# Fitting an antibody Fv to an Acinetobacter LysM protein

How can antibody loops grip a surface that mixes greasy side chains with charges and exposed backbone? Covering the hydrophobic parts helps, but any polar group buried along the way needs a partner to replace water. That was the problem posed by this LysM peptidoglycan-binding domain-containing protein from Acinetobacter. All structures and effects here came from prediction and may not match real binding.

Target: TLSQAVHNRTAKSSPKAVVAGKNTEKYTVKAGESLNAIASRAGISVRELAEMNALKANANLQRGQNIVIPKTVVEYKVKRGDTLIGLASKYGLETTLLAELNNLTPSTQLRIGDIIKVPNL

Starting Fv: VH: QVQLQQSGAELVKPGASVKLSCKASGYTFTYYDMHWVKQRPGQGLEWIGEIFPGNGETNYNQIFEGKATLTVDKSSTTAYLQLSSLTSEDSAVYYCAREGYPPGQFLYWGQGTSVTVSS VL: DIVMTQSPSSLTVTAGEKVTMTCKSSQSLFSSEHKENLLTWYQQIPGQPPKLLIYWATNRLSGVPDRFTGSGSGTDFTLTISSVQAEDLAVYYCQNKDDDSATFGVGTKLELK

Computed backbone of the complex, before any changes:
Amino acid sequence: TLSQAVHNRTAKSSPKAVVAGKNTEKYTVKAGESLNAIASRAGISVRELAEMNALKANANLQRGQNIVIPKTVVEYKVKRGDTLIGLASKYGLETTLLAELNNLTPSTQLRIGDIIKVPNL
Amino acid sequence: QVQLQQSGAELVKPGASVKLSCKASGYTFTYYDMHWVKQRPGQGLEWIGEIFPGNGETNYNQIFEGKATLTVDKSSTTAYLQLSSLTSEDSAVYYCAREGYPPGQFLYWGQGTSVTVSS
Amino acid sequence: DIVMTQSPSSLTVTAGEKVTMTCKSSQSLFSSEHKENLLTWYQQIPGQPPKLLIYWATNRLSGVPDRFTGSGSGTDFTLTISSVQAEDLAVYYCQNKDDDSATFGVGTKLELK
Repeated sequence: TLSQAVHNRTAKSSPKAVVAGKNTEKYTVKAGESLNAIASRAGISVRELAEMNALKANANLQRGQNIVIPKTVVEYKVKRGDTLIGLASKYGLETTLLAELNNLTPSTQLRIGDIIKVPNL
Repeated sequence: QVQLQQSGAELVKPGASVKLSCKASGYTFTYYDMHWVKQRPGQGLEWIGEIFPGNGETNYNQIFEGKATLTVDKSSTTAYLQLSSLTSEDSAVYYCAREGYPPGQFLYWGQGTSVTVSS
Repeated sequence: DIVMTQSPSSLTVTAGEKVTMTCKSSQSLFSSEHKENLLTWYQQIPGQPPKLLIYWATNRLSGVPDRFTGSGSGTDFTLTISSVQAEDLAVYYCQNKDDDSATFGVGTKLELK
């Protein structure tokens, strides 16, 4: 799962604001979700997710609570010599998957300066 | 537990280059910015720049452009600071520091690497 | 570029005294994106790397003693130590970090008589 980001939701009164940084995104907790389950889907330890949110690792989450999660996909600026095949190999995925992530075909020629999405490995 | 282990002290001649390393462990290396900070003997802290290991993007303090080059090796979870054309002004302790959450704070610091430039 | 001015440059006090030191920035550190003041306080004990004390102007990092208090907003910030202990001998740095750059103040050195 590359991202579990959801639409912005109207915040209820909360004692502490949750603010996403450059490399994270807001996530609204669903009914019954634990910090551990969210961390597992984001590919990080519960300790890391808790740290990102100024929470204890055993914190109980409430439905509708906003937290931050890491972005699992980042933007990459195409450099001279880059190809979809070469970048896919560098990031350890099939060329077709990288192309699909970017709404491209595997044969698409990249242009220097293009912004494309790549996995945050 | 998060750990930033820096390479050992360097004694180098003027005009040379040096490459310092910062081995990260205990967290997901590609999710946090890594910063480098210079501290001359008896003086304050000076931000060199930052690198995001996820995509390799860098931002430099303007005064270090041309002097410092930041890179990462994701496979070894190691960040590097290369200093070129060394002068006595480059003699300092160099720290790596990982940005924490919420953003804007350097939560974890390496132990520092001393660089001494002498003829 | 933001200039961070710390004062005083040094303080000599008796253990148990209240200490106040200031950090002034050349422009507001309030981030409309984060709705917080992007000002951090660090403590550096001689021979050690800096240690984070206060983030976003007023938030004490877990494990930092209650005697440390950060306050202020905009361009004027204060670090207060309500009752100085021997282990508080250090240099204290303020810092601003935004998306593009980071700037440290020159530091305030705390000494005990």

Binder residues carry the prefix VH or VL, and unprefixed residues belong to the target. Numbering is sequential along each chain, not by an antibody scheme. Each step edited the parent, the best design up to that point, and was compared with it.

## Step 1: VH T28I and VH Y101L

In CDR-H1, VH T28 lay against I44 and hydrogen-bonded to E48. In CDR-H3, VH Y101 touched M52, N53 and V68 and hydrogen-bonded to the V19 backbone.

The pair was predicted to diminish binding and was dropped. The variant could not be placed reliably, so its contacts were unknown. Both edits removed hydroxyls, possibly leaving polar target groups unpartnered.

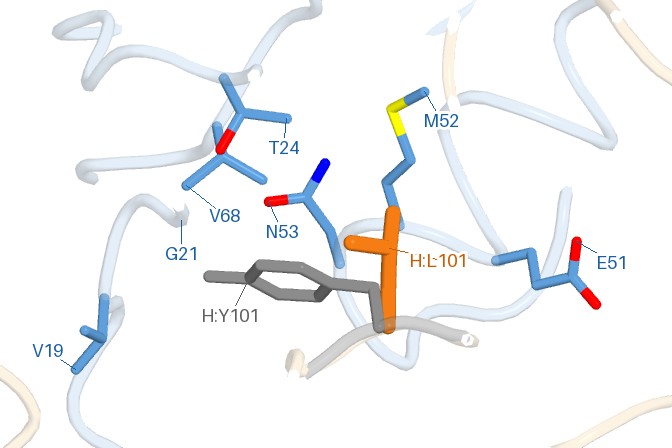
VH Y101L overlaid on the parent's pose near V19, M52, N53 and V68, with the old side chain gray, the new one orange and target residues blue. Throughout, dashed lines are the polar contacts of just the one model drawn; the discussion ignores those that don't recur across predictions.

## Step 2: VH P103N and VL H34W

VH P103 in CDR-H3 grazed G21, while VL H34 in CDR-L1 rested on V19.

The calculation disfavored these edits, and the parent stayed. No dependable pose emerged. Asparagine may have loosened the loop, or tryptophan may have crowded V19.

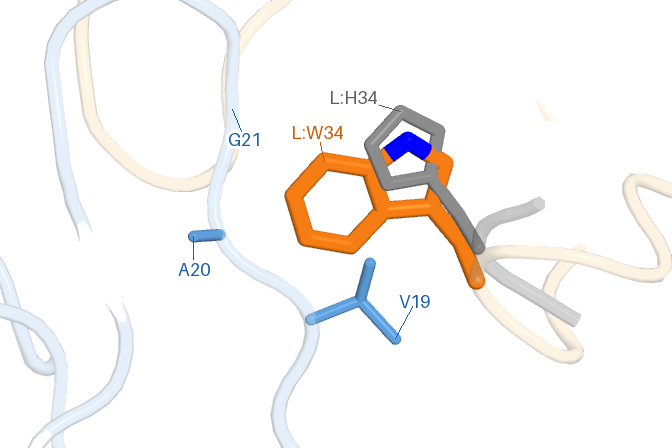
VL H34W beside V19, A20 and G21.

## Step 3: VH Y27F and VH Y31S

Within CDR-H1, VH Y27 only brushed E48. VH Y31 hydrogen-bonded to the A42 backbone and covered I44, M52, P70 and N120.

Together the edits were expected to enhance affinity, and both entered the parent. VH F27 still brushed E48, and VH S31 only skimmed I44, P70 and N120. Elsewhere, VH Y101 gained contact with T24, and VL D99 formed a backbone hydrogen bond with K22. A small resettling of the Fv may have outweighed the lost ring.

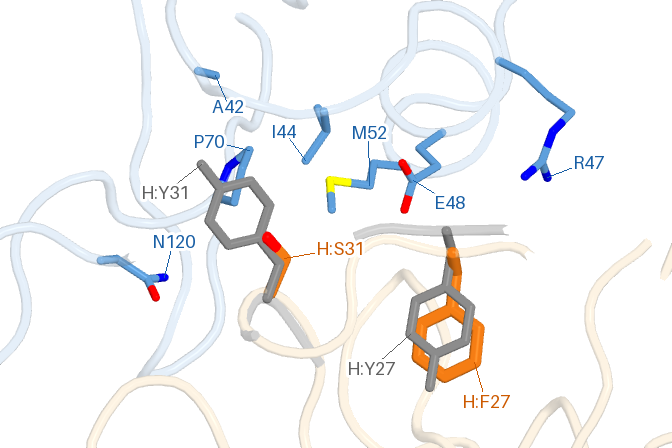
VH Y31S and VH Y27F near A42, I44, E48, P70 and N120.

## Step 4: VH G26I and VH P103V

VH G26 in CDR-H1 made a backbone hydrogen bond with R47, and VH P103 sat against G21.

A strongly negative predicted effect ruled the pair out. The binding mode became uncertain. Glycine and proline both shape loops, and branched replacements may have distorted them.

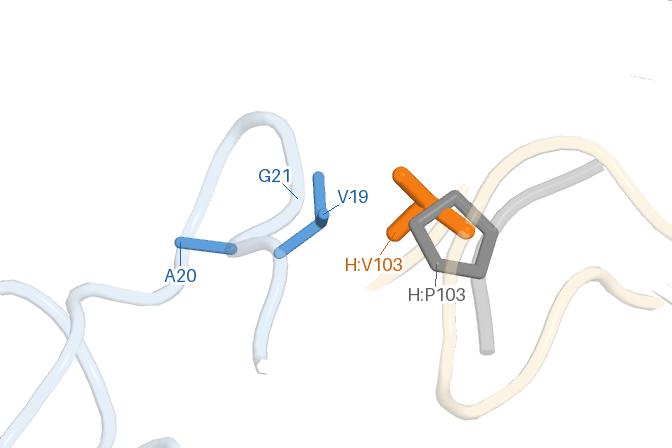
VH P103V next to V19, A20 and G21.

## Step 5: VH F27Y and VH E99P

VH F27 lightly touched E48, whereas VH E99 in CDR-H3 had no lasting target contact.

This combination was predicted to destabilize the complex severely and was discarded. It gave no trustworthy pose. Since the starting design had accommodated VH Y27, the likelier culprit was proline, which restricts the backbone and removes an amide hydrogen.

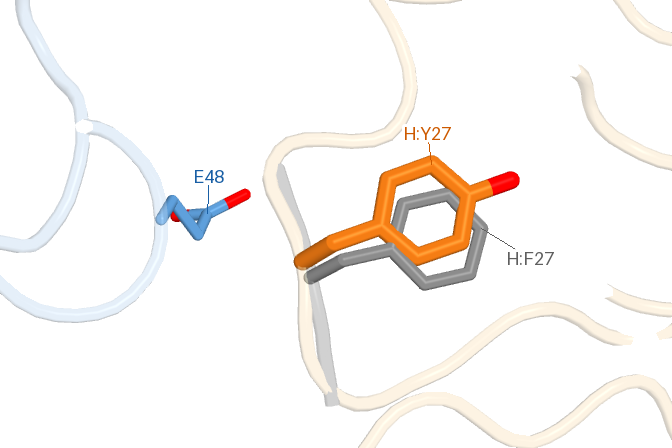
VH F27Y superimposed on the parent's pose beside E48.

## Step 6: VH Y101F and VL E36Y

VH Y101 contacted T24 and M52, and VL E36 in CDR-L1 formed a salt bridge with K16.

Affinity was expected to fall sharply, so neither edit was kept. The geometry was unresolved. Tyrosine cannot replace a carboxylate's charge, although losing the VH Y101 hydroxyl could also have mattered.

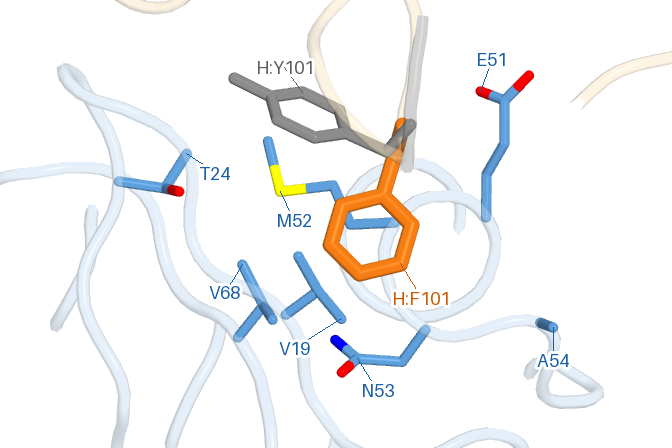
VH Y101F laid onto the parent's pose near V19, T24 and M52.

## Step 7: VH D33Y and VH F52G

VH D33 in CDR-H1 hydrogen-bonded to N23. VH F52 in CDR-H2 leaned on N23 and V74.

The calculation heavily disfavored the variant, leaving the parent unchanged. No clear arrangement was found. Adding bulk at one position and removing it at the other probably spoiled the fit around N23.

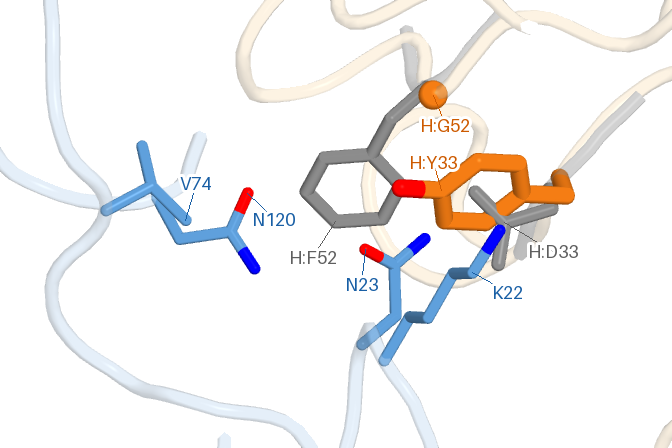
VH D33Y and VH F52G near K22, N23 and V74.

## Step 8: VH Y32M and VH Y108K

Both tyrosines hydrogen-bonded to helical glutamates: VH Y32 in CDR-H1 to E48, and VH Y108 in CDR-H3 to E51. VH Y32 also lay against E48 and M52.

Predicted binding diminished greatly, and the edits were rejected. The Fv had no well-defined position. Lysine could in principle pair with E51, but flexible chains may have substituted poorly for rings that hold hydroxyls in place.

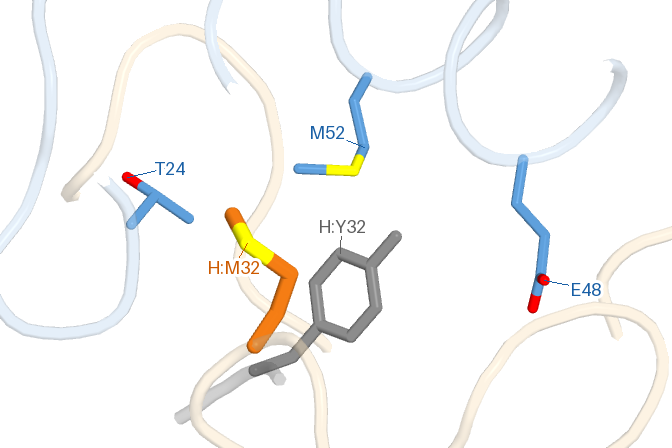
VH Y32M with T24, E48 and M52.

## Step 9: VH F27E and VH Y32F

VH F27 sat at the fringe of E48, the hydrogen-bond partner of VH Y32.

The predicted effect was strongly negative, and the parent stood. Contacts could not be assigned. Plausibly, E48 suffered from losing a donor while gaining a like-charged neighbor.

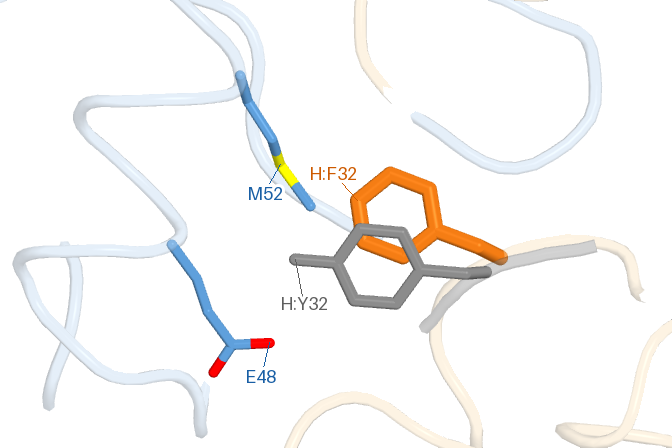
VH Y32F overlaid on the parent's pose by E48 and M52.

## Step 10: VH T28I and VH D33N

VH T28 touched I44 and bonded to E48, while VH D33 bonded to N23.

These edits were expected to reduce affinity substantially and were set aside. The pose was again unreliable. Isoleucine's branched bulk may have fitted badly, as it may have in step 1, but neutralizing VH D33 was another possible cause.

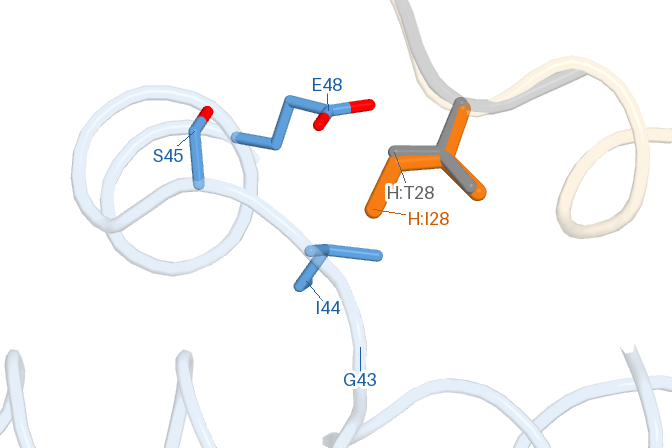
VH T28I on the parent's pose near I44 and E48.

## Step 11: VH T28K and VH N55D

VH T28 still engaged I44 and E48. VH N55 in CDR-H2 contacted V74 and E75 and hydrogen-bonded to the E75 backbone.

The pair was predicted to stabilize the complex and was carried forward. VH K28 kept the I44 contact and the backbone hydrogen bond with E48, while reaching L121 and bonding to the N120 backbone. VH D55 retained only V74. Lysine's reach may have helped, though neither edit was tested alone. Evidently the threonine hydroxyl was not indispensable.

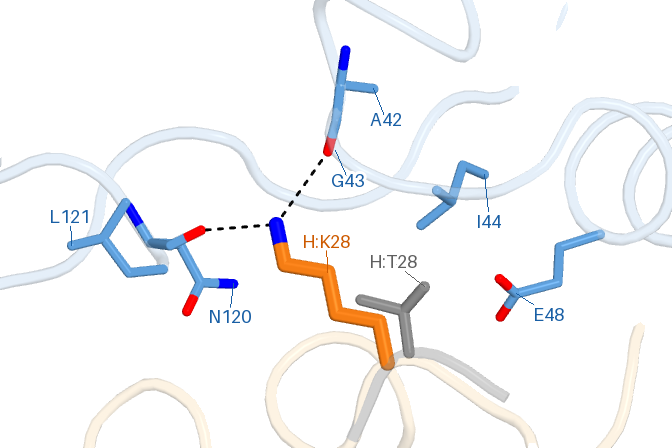
VH T28K among I44, E48, N120 and L121.

## Step 12: VH S31T and VH F52G

VH S31 skimmed I44, P70 and N120, and VH F52 now rested on N23 and K71.

The variant was predicted to weaken binding considerably and was not retained. The Fv shifted, with VH T31 meeting P70 and VH G52 just reaching K22. VH Y101 gained a hydrogen bond to T24, but the VH E50 salt bridge with K22, the VH T30 backbone bond with N120 and the VH D55 contact with V74 disappeared. Together with step 7, this suggested that the phenyl ring braced the interface.

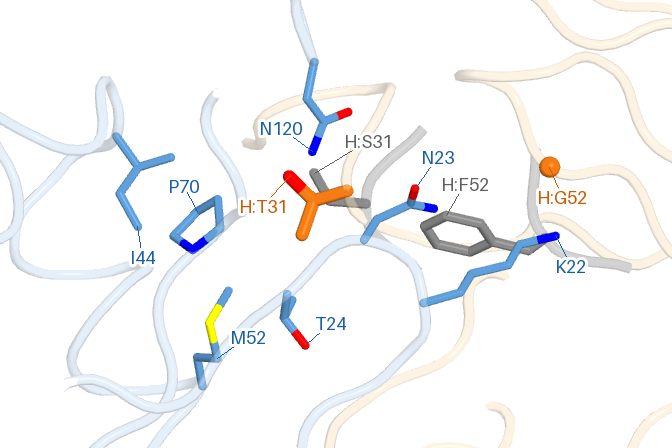
VH S31T and VH F52G near K22, N23, I44, P70 and N120.

## Step 13: VH Y108V and VL E33S

VH Y108 hydrogen-bonded to E51, and VL E33 in CDR-L1 grazed V19.

Strongly disfavored by the calculation, this pair was also dropped. Its placement was doubtful. Valine offers E51 no hydrogen bond, which seemed a likelier cause than shortening VL E33.

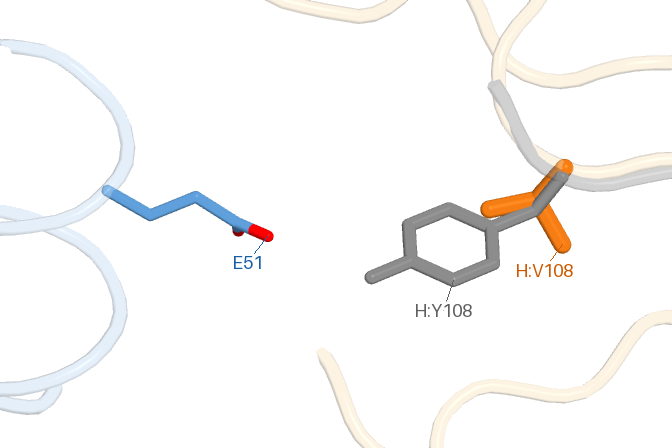
VH Y108V superimposed on the parent's pose opposite E51.

## Step 14: VH T30R and VH Y32Q

VH T30 in CDR-H1 hydrogen-bonded to N120 and the L121 backbone and nestled against L121. VH Y32 engaged E48 and M52.

A large loss of affinity was expected, so the parent remained. No credible pose resulted. Arginine was probably too long for threonine's close bonding, and glutamine lacked a ring to cover M52.

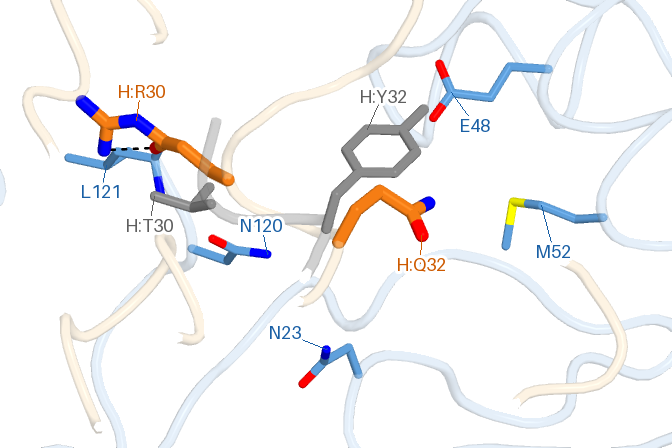
VH T30R and VH Y32Q near E48, M52, N120 and L121.

## Step 15: VH S31Y and VH L107P

VH S31 made only glancing contact with I44, P70 and N120, as did VH L107 in CDR-H3 with E51.

The edits were predicted to boost binding, and both joined the parent. The restored VH Y31 hydrogen-bonded to the A42 backbone and covered I44, P70, T72 and N120. VH P107 made no persistent contact, and VH K28 lost its bond to N120. The ring may have filled the patch, or proline may have stiffened CDR-H3. The gain in step 3 therefore need not have come from serine.

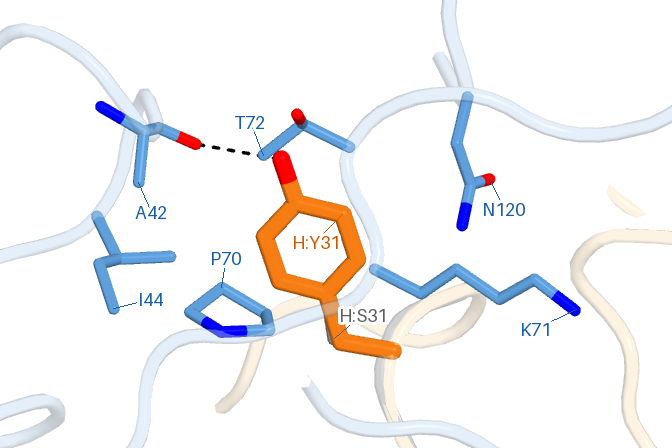
VH S31Y against A42, I44, P70, T72 and N120.

## Step 16: VH F52H and VH N59E

In CDR-H2, VH F52 lay against N23 and K71, and VH N59 brushed K22.

The predicted effect was markedly negative, and neither edit was adopted. VH H52 only grazed N23, and VH E59 formed no lasting contact despite the nearby lysine. VH Y31 lost T72, VH Y32 stopped resting on E48, and VH Y108 lost its E51 bond. A smaller, more polar ring may have been an inadequate brace.

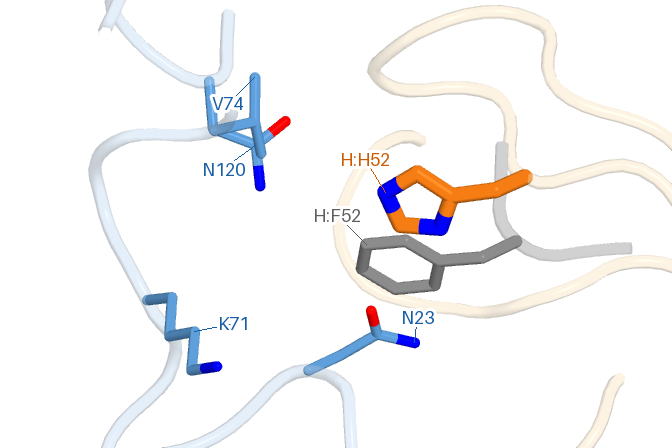
VH F52H near N23, K71 and V74.

## What the target wants from a binder

The best design came from step 15. It carried VH Y27F, VH T28K, VH N55D and VH L107P, and the calculation strongly favored it over the start, with a confidently modelled interface.

Final Fv: VH: QVQLQQSGAELVKPGASVKLSCKASGFKFTYYDMHWVKQRPGQGLEWIGEIFPGDGETNYNQIFEGKATLTVDKSSTTAYLQLSSLTSEDSAVYYCAREGYPPGQFPYWGQGTSVTVSS VL: DIVMTQSPSSLTVTAGEKVTMTCKSSQSLFSSEHKENLLTWYQQIPGQPPKLLIYWATNRLSGVPDRFTGSGSGTDFTLTISSVQAEDLAVYYCQNKDDDSATFGVGTKLELK

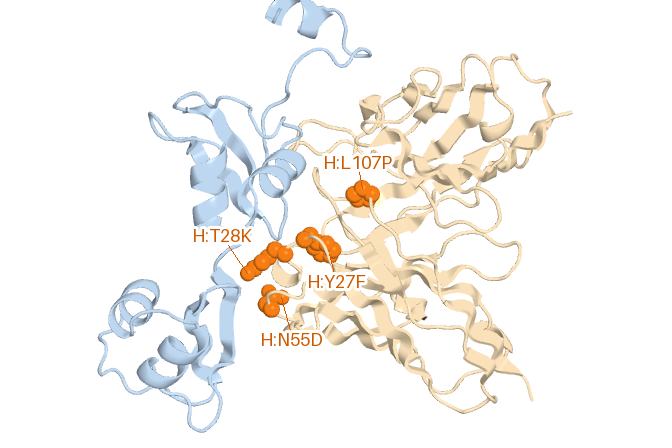
The whole final complex, with the target pale blue, the binder pale orange and side chains that differ from the start as orange spheres.

Because edits came in pairs, individual preferences remain inferences. The predictions favor an interface led by CDR-H1: VH K28 along I44, a small hydrogen-bonding VH T30 at N120 and L121, and VH Y31 over I44 and P70, where serine was also tolerated. They favor tyrosines at VH Y32 and VH Y108 as donors to E48 and E51, and VH Y101 against M52.

Around K22 and N23, they favor the carboxylates of VH E50 and VH D33 beside the nonpolar ring of VH F52. VH P103 at G21, VH D55 at V74, VL E33 and VL H34 at V19, and the VL D99 backbone bond with K22 completed the site.

The predictions argue against shrinking VH F52, removing the donors facing the glutamates, or placing another acid near E48. They also advise caution with loop-shaping changes at VH G26, VH E99 and VH P103.